Biochemist: The target is an RNA methyltransferase from Alphaproteobacteria: MRAPLTADMFEDADAVIIDPPRAGASAQCGILGTTAVPSVAMVSCNPASFARDAAILVAGGYRLASLQMVDQFRFSSHVEIVAGLKRG

The starting nanobody, numbered sequentially along its chain, is: QWQLVESGGGLVQAGGSLRLSCTASGFTISNYMMGWYRQTAGNEREWVAFIISEDLPSYADSVKGRFTISRDNAKNTVYLQMNSLKPEDTAVYYCAAYSLSPREPAEYWGQGTPVTVSS

Here is the predicted structure of the unmutated complex.
């Protein structure tokens, strides 16, 4: 995995969208949790890594504001998770 | 030792209702995203619903408006209220738990409870 974006790269951002790989993006979520970005959207295909990454953002001061599952295929374990997290 | 135990399955007529329960032991569900999956013979398990907090449930399109997931942290139990049941809802229903701990991911599964919806 490439090195995560640093906190100063987010100084003027109103919202950030992250699309972690199946293993998740714990380092990026840790850095993002130190920023003042008011809104984060996460798109994930893995419930276990999503839960961990969301917990990292919550520890950084975000709250989960929305959660939606997108299922395009019946009889399949594949799922897309779309979560919104907000400060404040 | 951890355990998830599902209950409340059975035989029901189309249009009827069932309430499934999943009780955890060996861990507290308050720190977990809880979910329900179902599986029919010859197919992969498909997700049905997830819940992180009482205010954040999510549902598969095939069950929206008919099923309600809820949780009771004091009883360490998650529920799936299934209304307006259809024969295509026939499956074995599994409870799942995903850790919300930053330190260690964990994934637990129950043994399943069968639901049969007759036409």

All structures and binding outcomes here are computed rather than measured.

The first round is Met33→Trp in the binder's CDR1, where methionine touches target Pro47 and Phe50. Is the variant predicted to bind more strongly than the start, or more weakly?

Structural biologist: Far more weakly, and it has no reliable pose. The bulky indole may not fit among the existing side chains.

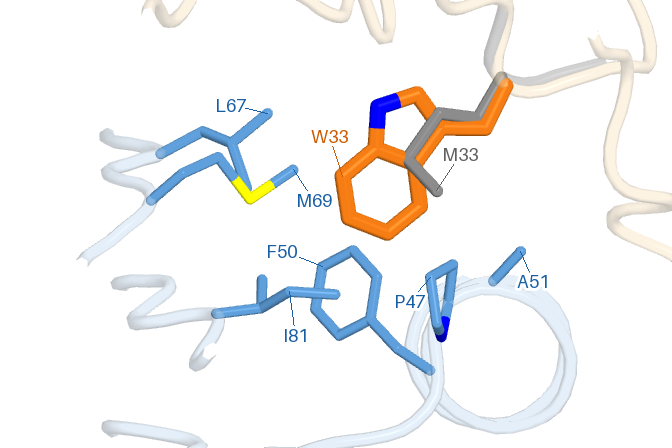
Met33→Trp laid onto the earlier pose, with the old side chain gray, the new one orange and target residues, including Pro47 and Phe50, blue. These views use one predicted model apiece and draw its polar contacts as dashes; the text follows the consensus of the predictions, so the two can differ.

Biochemist: Next is Phe50→Met + Ser58→Phe + Ser99→Val + Leu100→Trp. In CDR2, binder Phe50 touches target Pro47 and Met69, while Ser58 lies along Leu67 to Met69 and hydrogen-bonds to the Met69 backbone. In CDR3, Ser99 grazes target Ala51 and Arg52, and Leu100 meets Ala51. What's the likely effect?

Structural biologist: A large predicted loss, with no dependable pose. Three positions grow, so crowding is plausible, but no single mutation can be blamed.

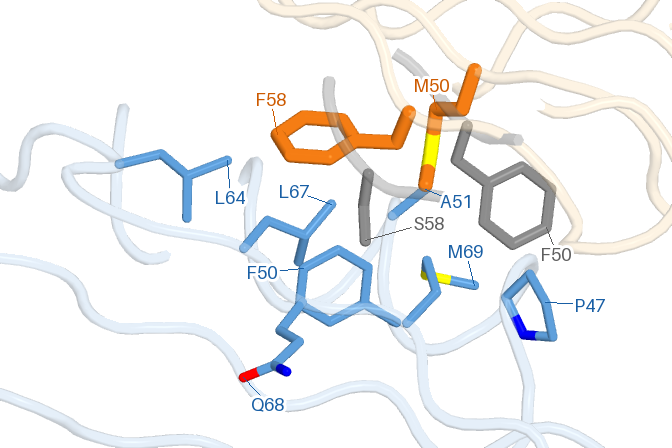
Ser58→Phe and Phe50→Met beside target Pro47, Leu67, Gln68 and Met69.

Biochemist: Take Phe50→Leu + Leu56→Val + Tyr98→Ala + Leu100→Met. Besides revisiting two positions, this changes binder Leu56, against target Leu64 and Ser66, and Tyr98, against target Pro47 and Ala48. Is it expected to bind worse?

Structural biologist: Yes, far worse, and its placement is uncertain. Removing two aromatic rings from around target Pro47 may be costly, though the mutations aren't separated.

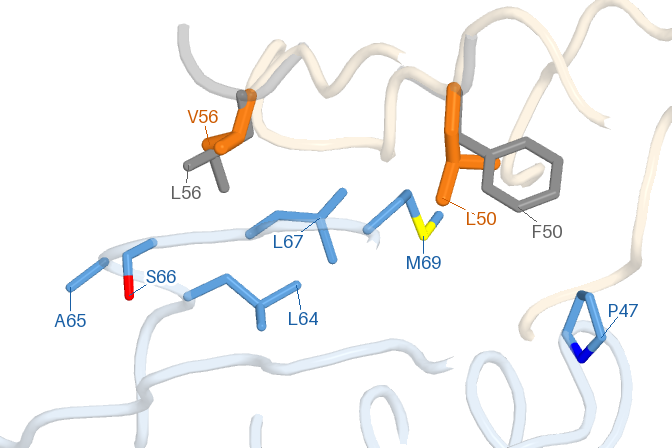
Leu56→Val and Phe50→Leu laid onto the earlier pose, near target Pro47, Leu64, Ser66 and Met69.

Biochemist: Now Phe50→Leu + Tyr98→Phe + Pro102→Ala + Glu107→Leu. Both original rings touch target Pro47; binder Pro102 rests against target Ala55 and Ile56, and Glu107 skims Ala48. Does this reduce predicted binding?

Structural biologist: Yes, it reduces it. Without a trustworthy pose, contacts can't tell us which mutation matters.

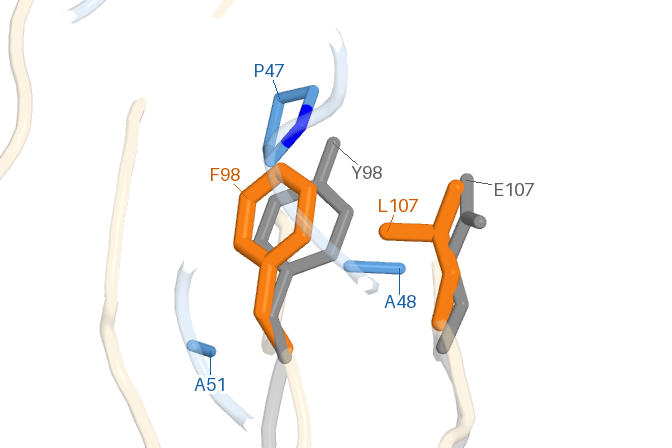
Tyr98→Phe and Glu107→Leu laid onto the earlier pose, near target Pro47, Ala48 and Ala51.

Biochemist: Ser101→Asp changes a binder residue that only brushes target Arg52 and Ala55. Stronger than the running best, or weaker?

Structural biologist: Neither; predicted binding is about equal, so the start stays. The aspartate grazes target Ala55 and makes no modelled salt bridge with Arg52, which may be why the charge adds nothing.

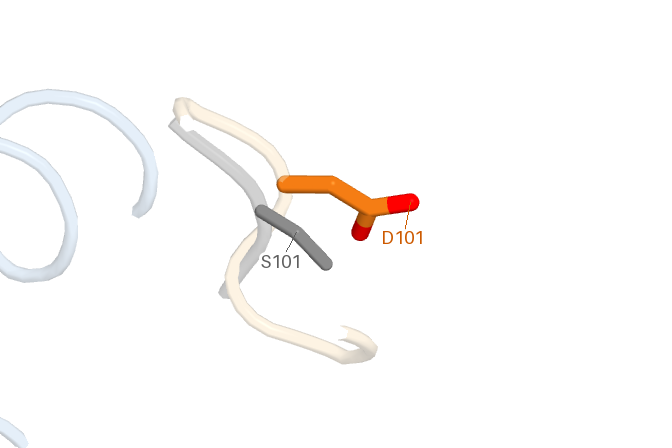
Ser101→Asp, with no target residue close enough to be drawn.

Biochemist: Then comes Met33→Trp + Phe50→Pro + Ile52→Tyr + Pro102→Thr. Binder Ile52 touches target Phe50, Leu64 and Leu67; the others sit over target Pro47 or, for Pro102, Ala55 and Ile56. What's the likely effect?

Structural biologist: Likely no real change, and it isn't kept. Trp33 is modelled against target Pro47, Phe50, Ala51, Leu67 and Ile81. Of their target partners, Pro50 retains only Met69, Tyr52 only Leu64, and Thr102 both, while binder Leu56 gains Leu67. Since tryptophan alone fares badly, shrinking binder position 50 may make room for it, though that pairing isn't isolated.

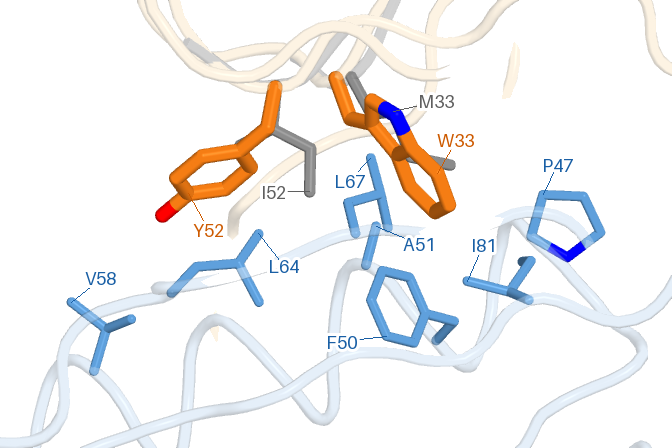
Met33→Trp and Ile52→Tyr among target Pro47, Phe50, Leu64, Leu67 and Ile81.

Biochemist: Met33→Phe replaces the methionine over target Pro47 and Phe50 with a smaller ring than tryptophan's. Is this variant going to bind worse?

Structural biologist: Yes, it's predicted to, and no clear pose emerges. In these surroundings, a flexible chain probably fits where a rigid ring doesn't.

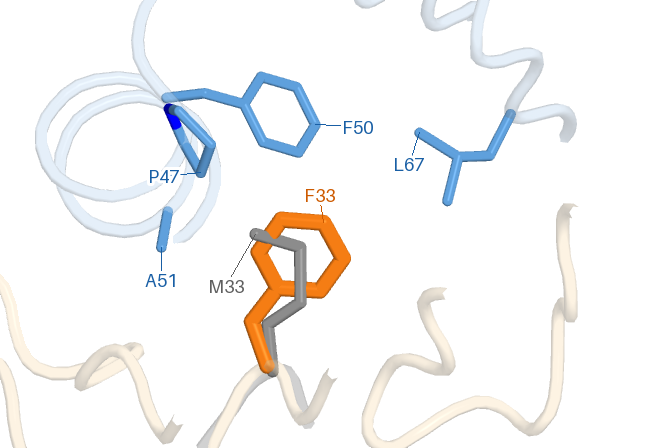
Met33→Phe near target Pro47, Phe50, Ala51 and Leu67.

Biochemist: Tyr98→Gly removes the binder side chain covering target Pro47 and Ala48. Does that reduce binding?

Structural biologist: Yes, sharply in the prediction, leaving no convincing pose. Glycine gives up the ring's contact surface and can loosen the loop, and either could matter.

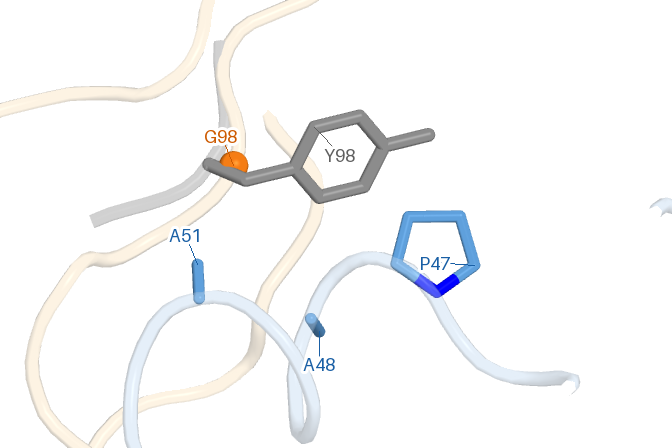
Tyr98→Gly laid onto the earlier pose, by target Pro47, Ala48 and Ala51.

Biochemist: Ser99→Ile replaces a serine in faint contact with target Ala51 and Arg52. Which describes it better, a stronger binder or a weaker one?

Structural biologist: A stronger one, as computed, and it becomes the running best. Isoleucine still only grazes those residues, so its own contacts don't explain the gain. Binder Pro105 now meets target Ser49, suggesting that CDR3 settles differently.

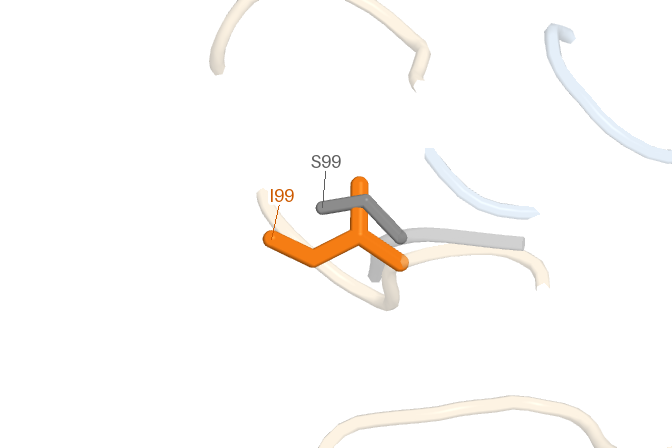
Ser99→Ile, with no target residue near enough to be shown.

Biochemist: With Ile99 carried forward, what's the likely effect of Ser58→Gln? The serine touches target Leu67 and Met69 and hydrogen-bonds to the latter's backbone.

Structural biologist: A large predicted loss. Yet glutamine is modelled bonding to the backbones of both and touching target Gln68 too. The contacts don't explain this; perhaps accommodating a longer chain so close to the strand costs more than the bonds return.

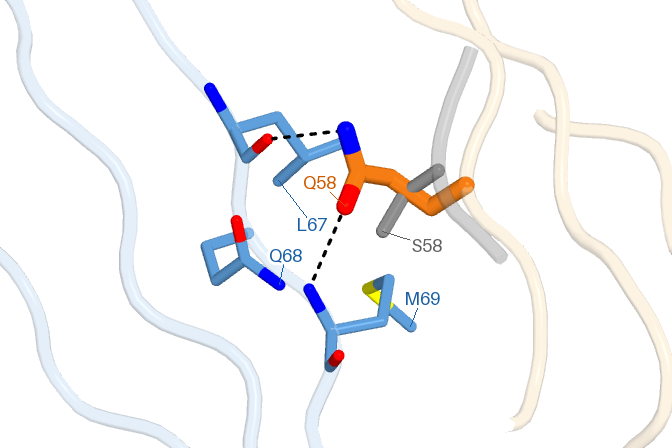
Ser58→Gln against target Leu67, Gln68 and Met69.

Biochemist: Ser101→Arg alters a serine now lightly touching target Ala51, Arg52 and Ala55. Is the variant expected to bind worse?

Structural biologist: Yes, much worse, with no settled placement. A long, positive side chain near target Arg52 could bring repulsion or crowding, whereas the short, negative aspartate is tolerated in the starting design.

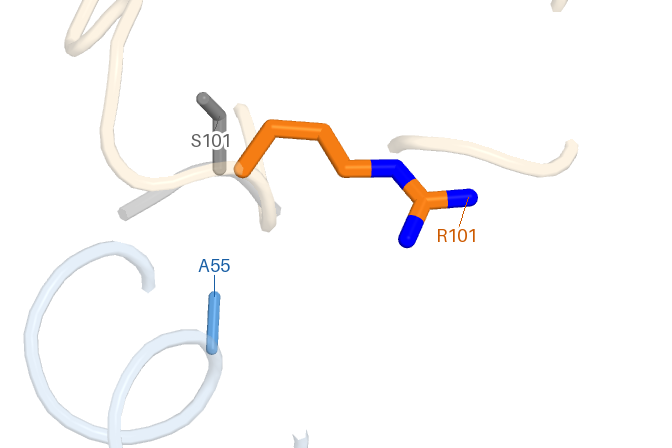
Ser101→Arg beside target Ala55.

Biochemist: Tyr98→Gln swaps the ring against target Pro47 and Ala48 for a flexible amide. Does it reduce predicted binding?

Structural biologist: Yes, greatly, and the pose is unreliable. Together with glycine, this suggests that the patch prefers a broad, largely nonpolar face.

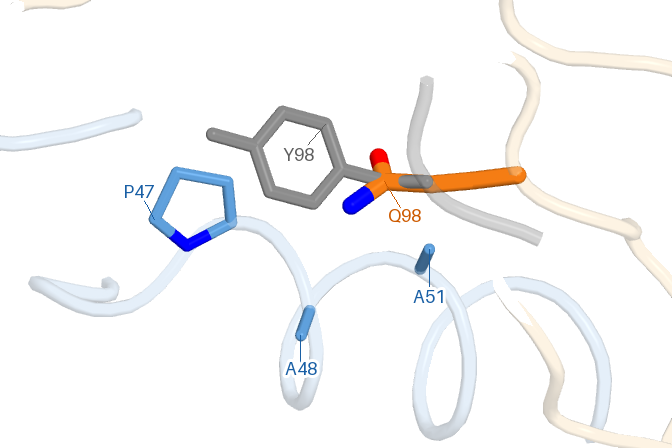
Tyr98→Gln near target Pro47, Ala48 and Ala51.

Biochemist: Next is Ser58→Ala + Tyr59→Val + Ile99→Ser + Pro102→Leu. Binder Ser58 bonds to target Met69, which Tyr59 skims; Ile99 grazes target Ala51 and Arg52, and Pro102 meets Ala55 and Ile56. Stronger than the running best, or weaker?

Structural biologist: Predicted stronger, so this is the new running best, with serine restored at 99. Ala58 lies along target Leu67 to Met69 without the hydrogen bond, and Leu102 covers Ala55 and Ile56. Val59 and Ser99 make only marginal contact.

The pose also shifts. Binder Trp47 gains target Pro47, and Leu56 gains Ala65. Binder Asn43 and Glu44 lose contact with target Phe75 and Ser76, respectively, while binder Arg38 is no longer near target Arg74. Better nonpolar fit and less repulsion could both help, but no one mutation earns the credit.

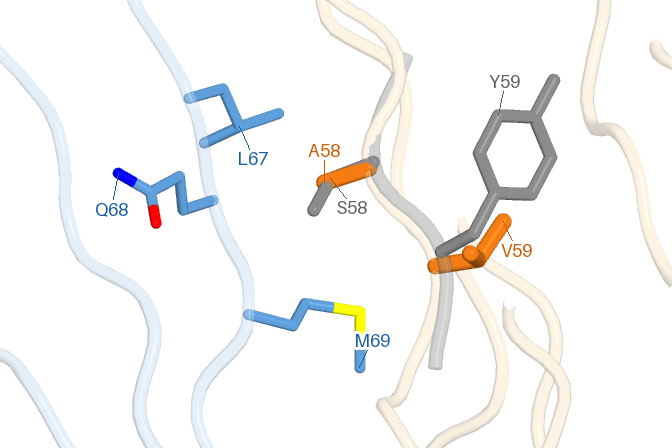
Ser58→Ala and Tyr59→Val along target Leu67, Gln68 and Met69.

Biochemist: On that design comes Ile52→Arg + Tyr98→Phe + Ser101→Gln + Leu102→Ile. Binder Ile52 meets target Phe50, Leu64 and Leu67, and Tyr98 meets Pro47 and Ala48. Ser101 brushes target Ala55, which Leu102 covers along with Ile56. What's the likely effect?

Structural biologist: A large computed loss, without a credible pose. Putting arginine's charge into a hydrophobic patch is a reasonable suspect, although it isn't tested alone.

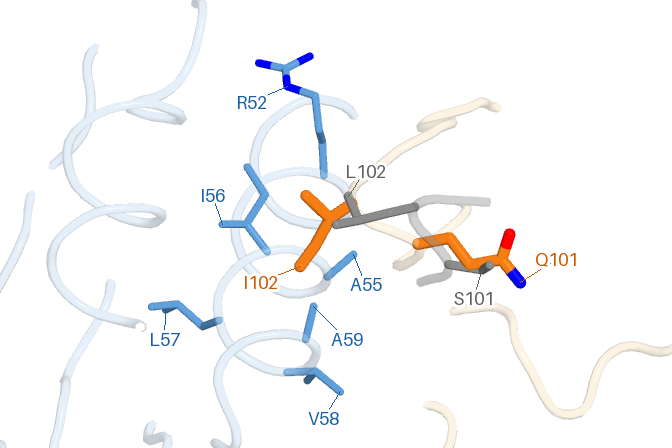
Leu102→Ile and Ser101→Gln laid onto the earlier pose, near target Arg52, Ala55 and Ile56.

Biochemist: Consider Phe50→Met + Val59→Met + Leu100→Ser + Leu102→Val. Binder Phe50 now touches target Pro47, Met69 and Ile81, Val59 skims Met69, and the leucines cover Ala51, Ala55 and Ile56. Is this going to bind worse?

Structural biologist: Yes, far worse by prediction, and it can't be placed with confidence. Losing the ring and shortening both leucines probably strips away useful hydrophobic surface.

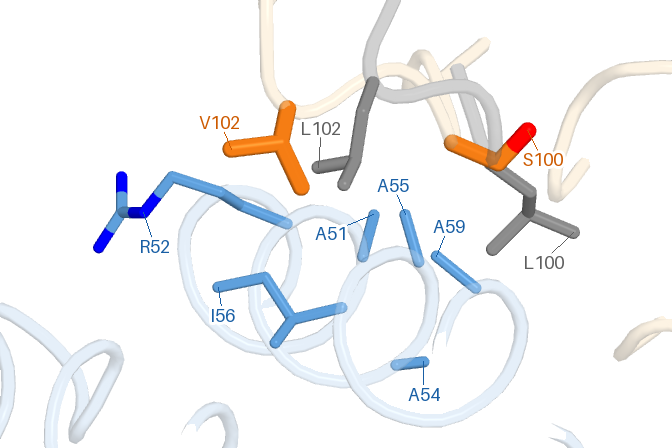
Leu102→Val and Leu100→Ser laid onto the earlier pose, by target Ala51, Ala55 and Ile56.

Biochemist: Tyr98→Phe alone takes the hydroxyl off the ring against target Pro47 and Ala48. Does that reduce binding?

Structural biologist: No, predicted binding holds, though the running best keeps tyrosine. Phenylalanine touches the same residues, so the ring appears to matter and the hydroxyl little.

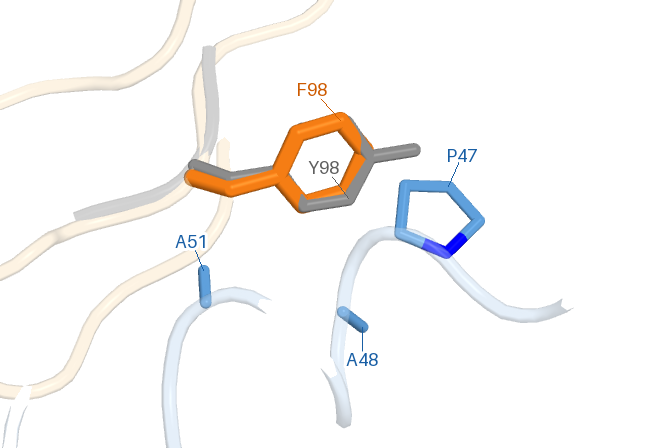
Tyr98→Phe beside target Pro47, Ala48 and Ala51.

Biochemist: Now Met33→Leu + Phe50→Ile + Ile52→Leu + Val59→Trp. Binder Met33 and Phe50 share target Pro47, Met33 and Ile52 share target Phe50, and Val59 grazes target Met69. A stronger binder, or a weaker one?

Structural biologist: Much weaker, as modelled. Leu33 and Ile50 both lose target Pro47, Leu52 loses target Phe50, and Trp59 stays peripheral. Binder Ile50 and Leu56 gain target Leu67, and Trp47 gains Met69. Those strand contacts apparently can't replace the helix contacts, suggesting that shape matters as well as hydrophobicity.

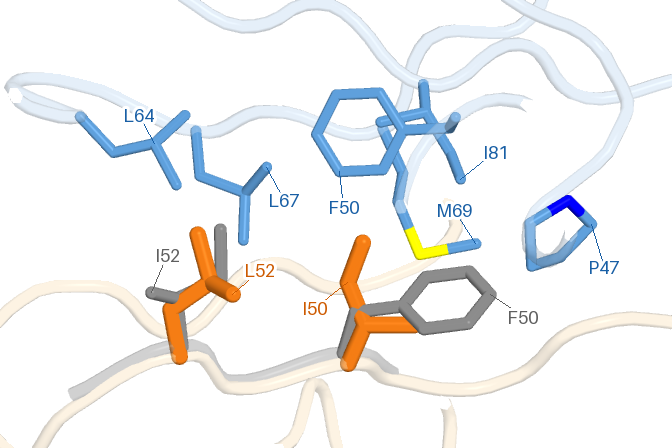
Phe50→Ile and Ile52→Leu among target Pro47, Phe50, Leu64, Leu67 and Met69.

Biochemist: What's the likely effect of Met33→Trp on the current running best, where methionine still touches target Pro47 and Phe50?

Structural biologist: A large predicted loss, again with no reliable pose. Binder Phe50 is still present, consistent with tryptophan needing its neighbours to make room.

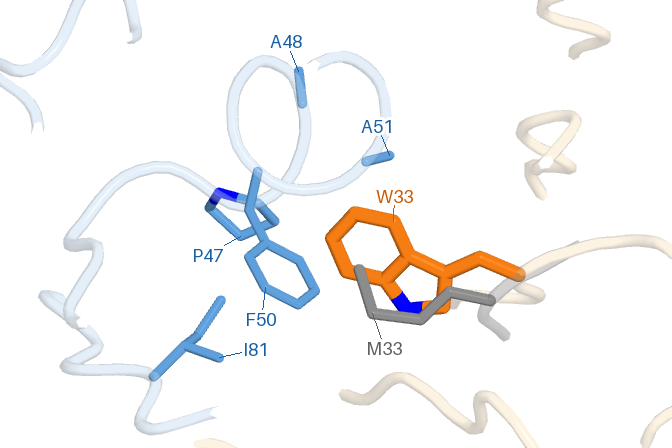
Met33→Trp near target Pro47, Phe50, Ala51 and Ile81.

Biochemist: Which design is best overall?

Structural biologist: The one carrying Ser58→Ala + Tyr59→Val + Pro102→Leu. It is predicted to bind far better than the start, with moderate confidence in its interface. Its sequence is: QWQLVESGGGLVQAGGSLRLSCTASGFTISNYMMGWYRQTAGNEREWVAFIISEDLPAVADSVKGRFTISRDNAKNTVYLQMNSLKPEDTAVYYCAAYSLSLREPAEYWGQGTPVTVSS

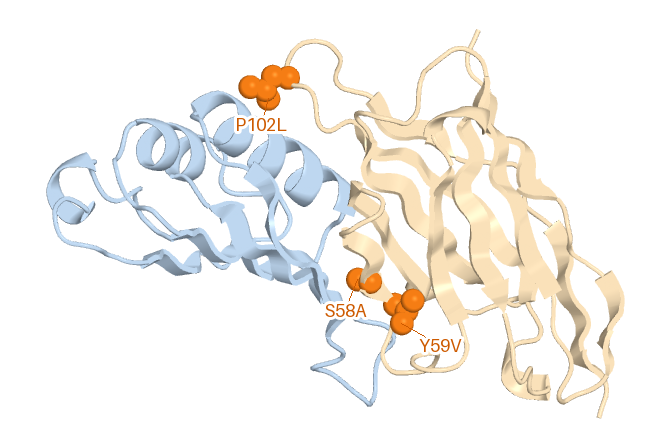
The whole final complex, with the target pale blue, the binder pale orange and side chains that differ from the start as orange spheres.

Biochemist: So what does this target want from a binder?

Structural biologist: The predictions favor closely fitted, mostly nonpolar cover for its helix and neighbouring strands. Around target Pro47, that means flexible Met33, aromatic Phe50 and either tyrosine or phenylalanine at binder position 98. The framework adds Trp47 against target Pro47 and Val79, and Glu44 hydrogen-bonded to target Ser77.

Along the target strand from Leu64 to Met69, they favor aliphatic Ile52 and Leu56 and a small residue at 58, whose hydrogen bond appears dispensable. Binder Leu100 and Leu102 cover target Ala51, Ala55 and Ile56. The preferences at binder positions 50, 52, 56, 100 and 102 are less certain, since they rest on combined mutations.

The predictions disfavor a ring at 33 with its neighbours unchanged, loss of the ring at 98, glutamine at 58, arginine at 101 and probably a charge at 52. Extra contacts or hydrogen bonds alone don't guarantee better predicted binding.